# Nanobody substitutions against an MmcQ/YjbR family DNA-binding protein

The starting design was a 121-residue nanobody modelled against a largely helical face of an MmcQ/YjbR family DNA-binding protein.

Target: MTGDEIRKIAFKIASQLPKSELDYPFGEDIPVFKVLGKVFMLSFDLQGQKVINLKVQPEHGEMLRDVYPSIRVGYHMNKRHWISVYEAEQIDANFIQDLVETSYELVSKTLTKAQKQILAIHQHT

Starting nanobody: QVQLVESGGALVQPGGSLRLSCAASGFTISDYRFRWYRQAPGKEREWVAGIHVSIGSISYEDSVEGRFTISRDDARNTVYLQMNSLKPEDTAVYYCAAANRFYTTGILAYWGQGTQVTVSS

CDR1 and CDR2 met the target's acidic Asp98, Glu101 and Glu105 with salt bridges and hydrogen bonds. CDR3 also covered a more hydrophobic patch around target His60, Met63, Leu64 and Phe95. Numbering runs sequentially along each chain rather than by an antibody scheme, and residues belong to the nanobody unless assigned to the target. All structures and binding effects here are predictions, not experimental findings.

## 1. His52Asn

The His52Asn mutant's predicted affinity was about that of the starting design, which remained the baseline. Histidine had rested against target Glu101 and hydrogen-bonded to Glu105. Asparagine hydrogen-bonded to both, while Arg33 lost a bond to the backbone of target Asp98, apparently an even trade.

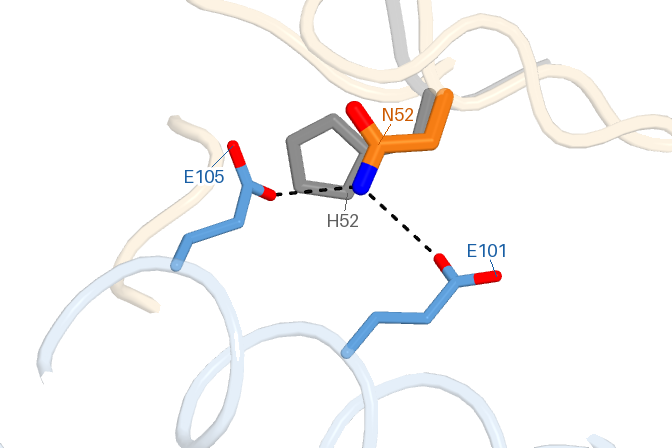
His52Asn beside target Glu101 and Glu105, with the old side chain gray, the new one orange and target residues blue. The close-ups each come from a single predicted structure, whose polar contacts are dashed; some don't hold up in repeat predictions, and the text doesn't count them.

## 2. Thr105Ile

Modelled engagement of the target by Thr105Ile persisted essentially unchanged. The side-chain hydrogen bond to target Asp98 disappeared while the backbone one survived, suggesting that the hydroxyl was dispensable. The substitution was not kept.

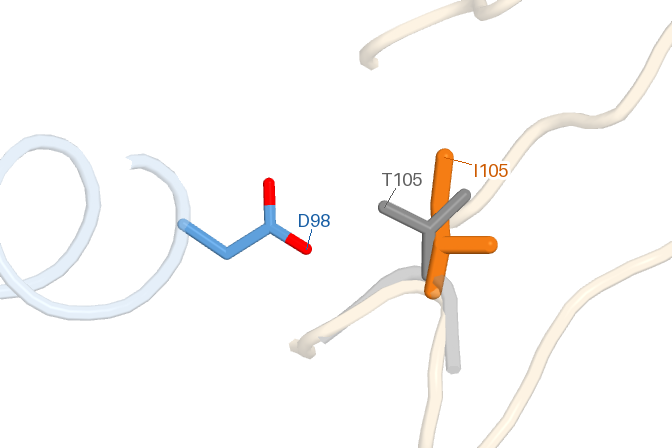
Thr105Ile beside target Asp98.

## 3. Arg33His + Ser54His + Phe102Gln

Predicted binding after Arg33His + Ser54His + Phe102Gln deteriorated sharply, and no reliable pose emerged. Arg33 had formed salt bridges with target Asp98 and Glu101, Ser54 had hydrogen-bonded to target Glu105, and Phe102 had lain against target Leu106 and its neighbours. This mutant could not separate their contributions.

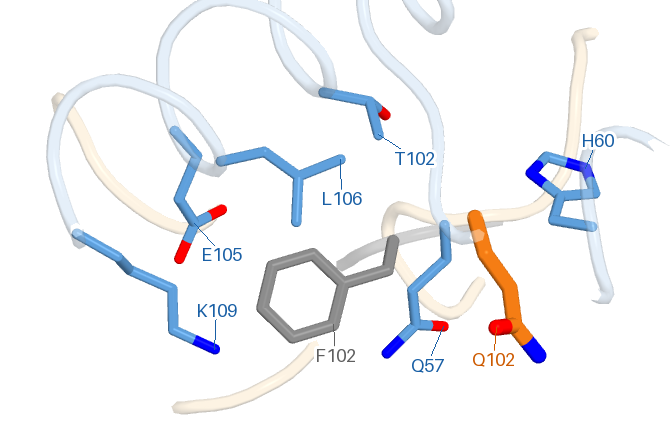
Phe102Gln overlaid on the earlier pose, near target Gln57, Glu105, Leu106 and Lys109.

## 4. Thr105Asp

By the model's reckoning, Thr105Asp was a far weaker binder than the baseline. Its placement was uncertain, but threonine had hydrogen-bonded to target Asp98. Since isoleucine was tolerated, repulsion between carboxylates was a likelier cause than the missing hydroxyl.

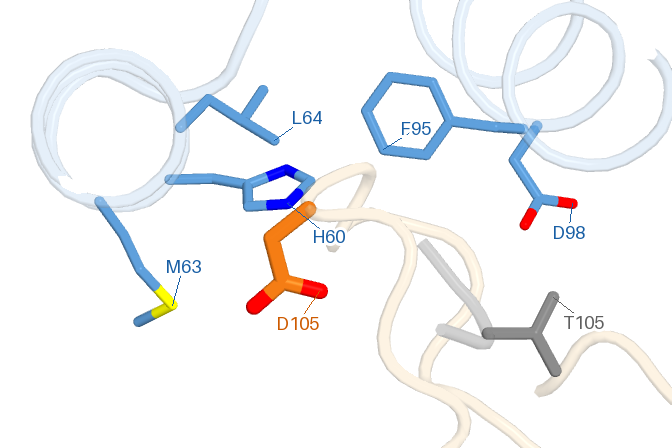
Thr105Asp overlaid on the earlier pose, near target His60, Phe95 and Asp98.

## 5. Tyr103Phe

The computed affinity of Tyr103Phe was much lower than the baseline's. Tyrosine had leaned on target His60 and Met63, and the mutant could not be placed with confidence. Phenylalanine retains the ring, so those contacts did not explain the loss.

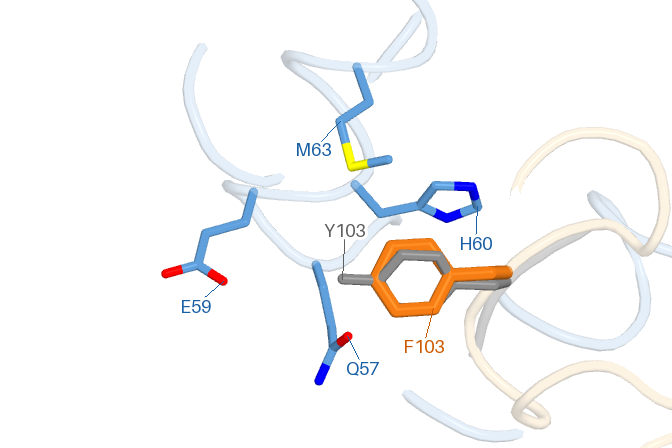
Tyr103Phe near target Gln57, Glu59, His60 and Met63.

## 6. Phe102Gln

Predicted engagement by Phe102Gln waned greatly, leaving no dependable pose. The ring had contacted target Gln57, Glu105, Leu106 and Lys109, and a flexible, polar amide probably could not replace that broad surface. This substitution alone sufficed for a large loss like that of mutant 3.

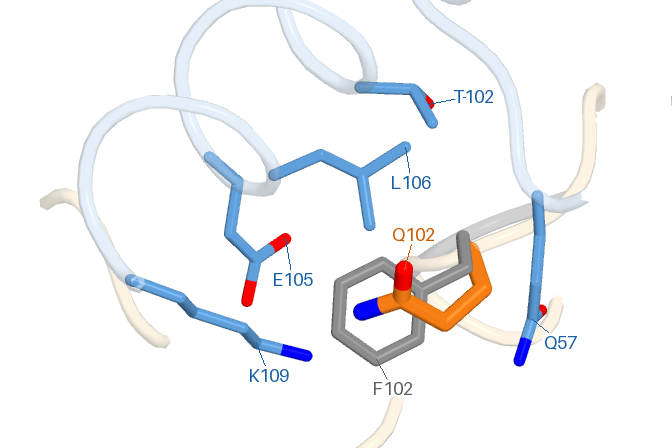
Phe102Gln among target Gln57, Thr102, Glu105, Leu106 and Lys109.

## 7. Thr104Met

Modelled binding after Thr104Met deteriorated severely. Threonine had nestled among target His60, Phe95, Asp98 and Leu99. The mutant's geometry was unresolved, but methionine may have been too long for that space.

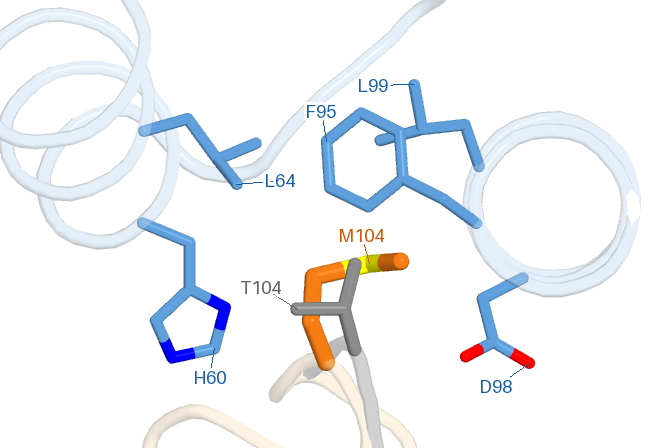
Thr104Met among target His60, Leu64, Phe95, Asp98 and Leu99.

## 8. Ser59Thr

The model judged Ser59Thr a weaker binder than the baseline. Serine had hydrogen-bonded to target Gln97. Threonine keeps a hydroxyl, and its added methyl might have hindered that bond, though there was no trustworthy pose to check.

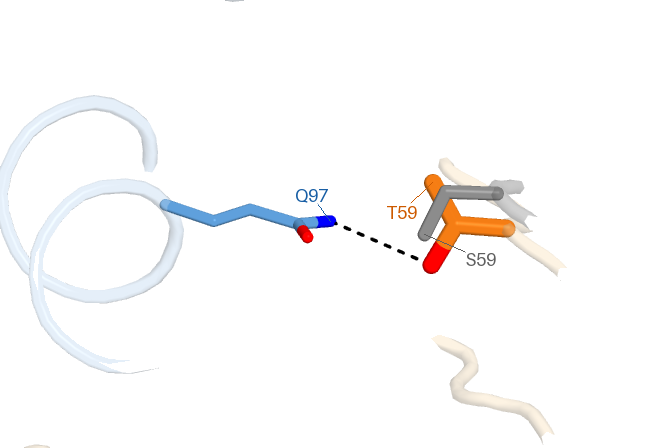
Ser59Thr beside target Gln97.

## 9. Arg33Tyr

The Arg33Tyr mutant's expected affinity was far below the baseline's, and its binding mode was uncertain. Arginine had paired with target Asp98 and Glu101 and hydrogen-bonded to target Thr102. A neutral aromatic ring presumably suited this acidic spot poorly.

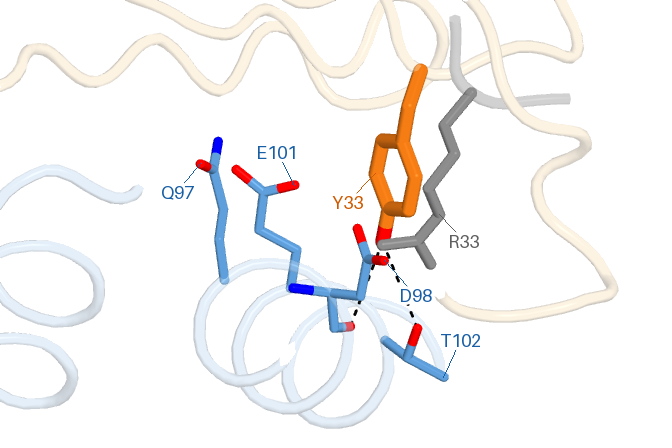
Arg33Tyr near target Gln97, Asp98, Glu101 and Thr102.

## 10. Arg35Gly + Arg101Ser + Gly106His

Computed engagement by Arg35Gly + Arg101Ser + Gly106His fell steeply, with no convincing pose. Arg35 and Arg101 had formed salt bridges with target Asp98 and Glu105, respectively, whereas Gly106 had only grazed the target. Losing two positive charges was a plausible cause, although no substitution was isolated.

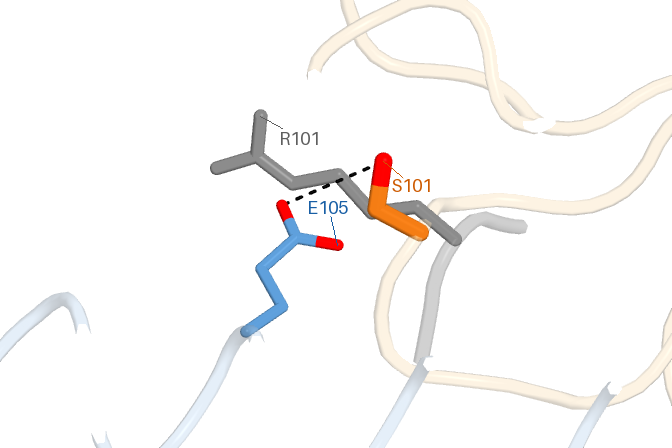
Arg101Ser beside target Glu105.

## 11. His52Asn + Ser57Val + Gly106Arg

Predicted binding after His52Asn + Ser57Val + Gly106Arg improved, and this mutant became the baseline. Where glycine had offered almost nothing, Arg106 reached the target through a salt bridge to Asp92, packing against Phe95 and a hydrogen bond to the Gln90 backbone. Asn52 again bonded to target Glu101 and Glu105, while Val57 gave up serine's bond to Glu101. His52Asn alone had been neutral, so the new arginine offered an attractive but unproven explanation.

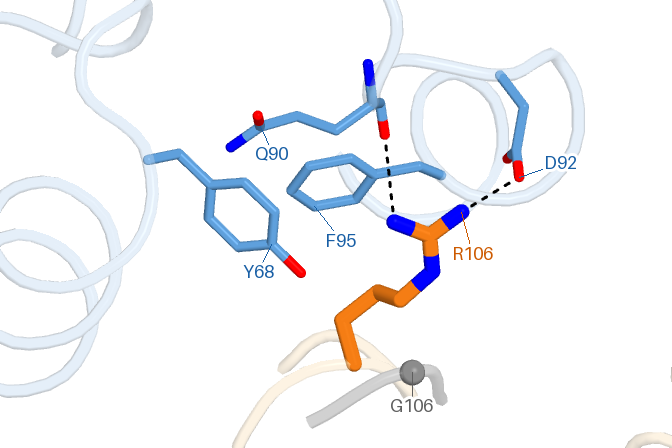
Gly106Arg near target Tyr68, Gln90, Asp92 and Phe95.

## 12. Arg33Lys

By the model's reckoning, Arg33Lys was a stronger binder than the baseline, and it was carried forward. Lysine kept the salt bridge to target Asp98, dropped the one to Glu101 and added a hydrogen bond to target Thr102. Its compact charged tip may have fitted better than arginine's broad one.

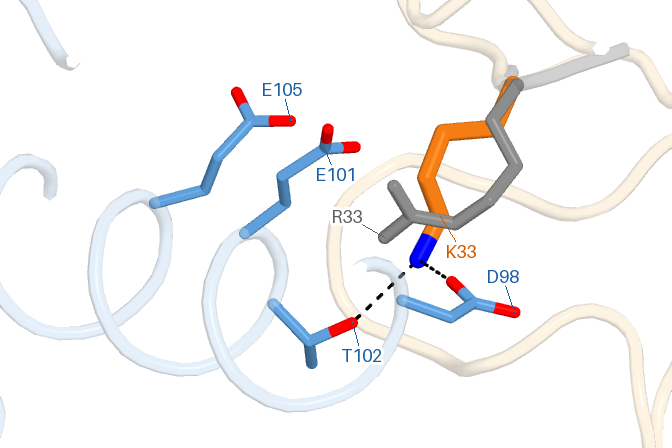
Arg33Lys near target Asp98, Glu101, Thr102 and Glu105.

## 13. Asn52His + Ile58Thr + Arg106Phe

The predicted affinity of Asn52His + Ile58Thr + Arg106Phe was much lower than the baseline's, without a credible pose. Phenylalanine could not preserve the salt bridge to target Asp92, which may have mattered. However, Asn52 had bonded to two target glutamates, and Ile58, despite lacking steady target contact, could have contributed indirectly.

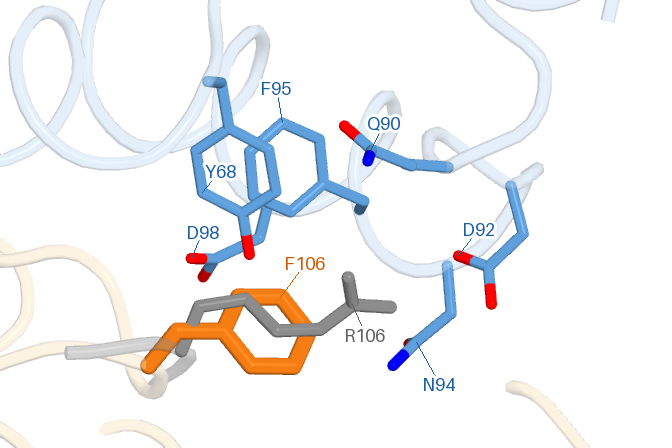
Arg106Phe near target Tyr68, Asp92 and Phe95.

## 14. Leu108Phe

Modelled engagement by Leu108Phe stayed about level, and leucine was retained. The ring kept contact with target Met63 and reached His60, but Ile107 lost its packing against that histidine and Thr104 its backbone bond to it. The changes seemingly cancelled.

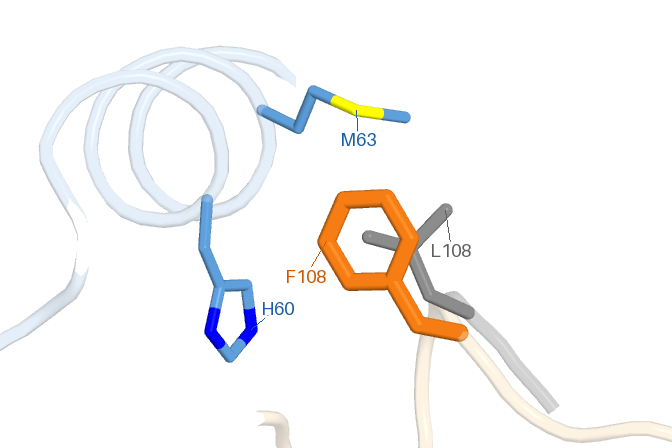
Leu108Phe beside target His60 and Met63.

## 15. Thr104Arg

Computed binding after Thr104Arg deteriorated drastically, and the complex could not be modelled reliably. Threonine had hydrogen-bonded to target His60 and fitted against target Asp98 and Leu99. As with methionine, length was the probable problem, despite the acid nearby.

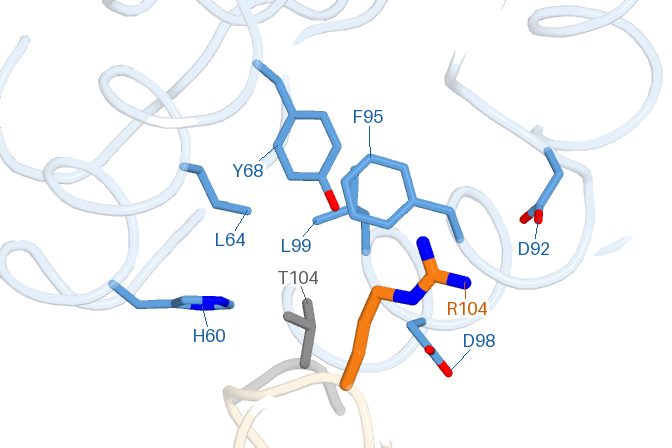
Thr104Arg among target His60, Phe95, Asp98 and Leu99.

## 16. Arg35Asn + Thr105Asn + Arg106Leu

The model rated Arg35Asn + Thr105Asn + Arg106Leu a weaker binder than the baseline. Asn35 lost the salt bridge to target Asp98, and Asn105 kept only its backbone bond there. Leu106 gave up the bridge to target Asp92 while settling against target Leu64, Tyr68, Phe95 and Leu99. The added hydrophobic contact apparently did not repay the polar losses.

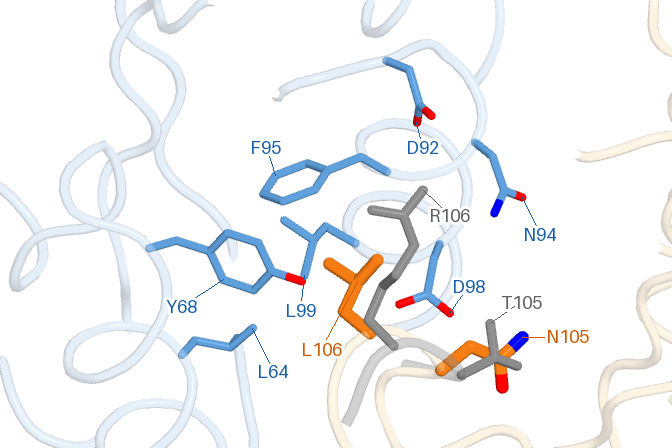
Arg106Leu and Thr105Asn near target Leu64, Tyr68, Asp92, Phe95 and Asp98.

## 17. Val57Thr

The Val57Thr mutant's predicted affinity was higher than the baseline's, and the substitution was kept. Valine had simply rested against target Glu101. Threonine, similar in shape, maintained that contact and added a hydrogen bond to the same glutamate, which probably explained the gain.

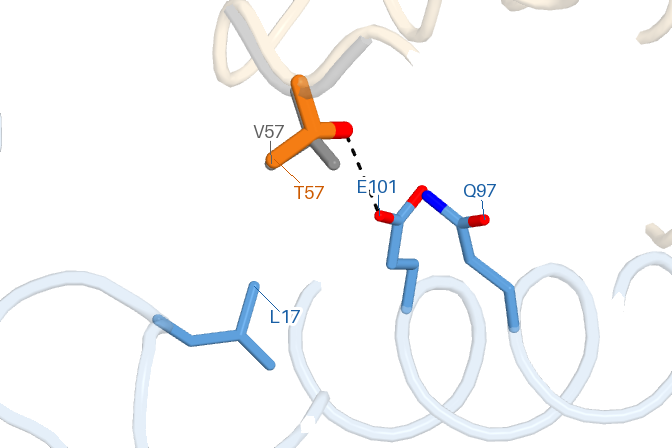
Val57Thr near target Leu17, Gln97 and Glu101.

## 18. Arg35Gly

Modelled engagement by Arg35Gly waned dramatically. Arginine had supplied a hydrogen bond to target Asn94 and a salt bridge to Asp98, whereas glycine made no lasting contact. Asn52 also lost its bond to target Glu105, and Thr104 its backbone bond to target His60, suggesting that Arg35 steadied the wider interface.

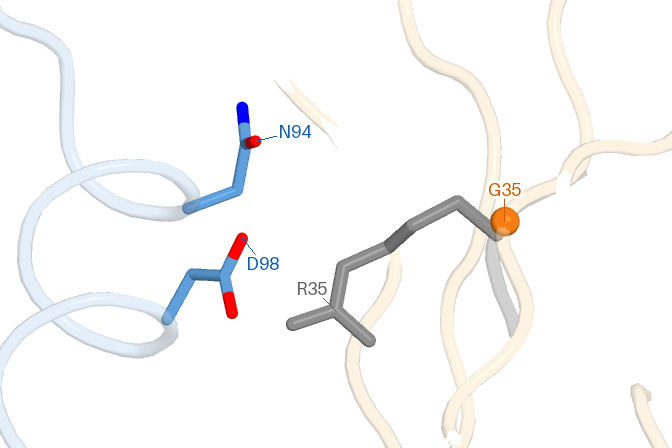
Arg35Gly beside target Asn94 and Asp98.

## The resulting design

Mutant 17 was best overall. It carried Arg33Lys + His52Asn + Ser57Thr + Gly106Arg and was predicted to bind far better than the start, with a confidently modelled interface.

Final nanobody: QVQLVESGGALVQPGGSLRLSCAASGFTISDYKFRWYRQAPGKEREWVAGINVSIGTISYEDSVEGRFTISRDDARNTVYLQMNSLKPEDTAVYYCAAANRFYTTRILAYWGQGTQVTVSS

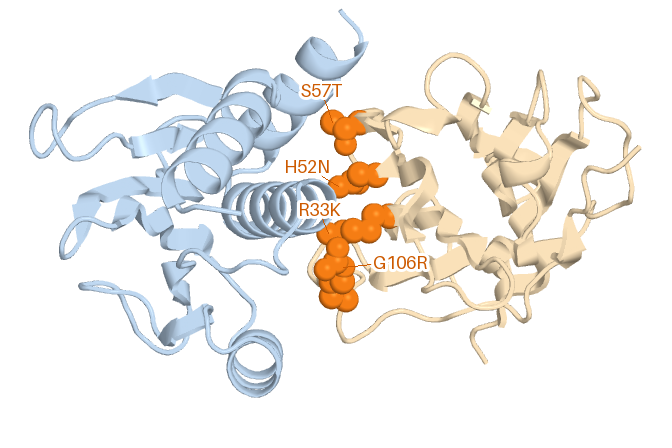
The final complex, with the target pale blue, the nanobody pale orange and side chains that differ from the start as orange spheres.

## What the target wants

The predictions favored positive charges facing the target's acids: Lys33 and Arg35 at target Asp98 and, less directly tested, Arg101 at target Glu105 and Arg106 at target Asp92. Small hydrogen-bonding side chains suited CDR2, with Asn52, Ser54 and Thr57 along target Glu101 and Glu105, and Ser59 at target Gln97. In CDR3, the preference was for aromatic Phe102, tyrosine rather than phenylalanine at 103, compact Thr104, and hydrophobic residues at 107 and 108 over target His60 and Met63.

The predictions disfavored removing the charge at nanobody positions 33 or 35, and placing threonine at 59, glutamine at 102, a long side chain at 104 or an acid at 105.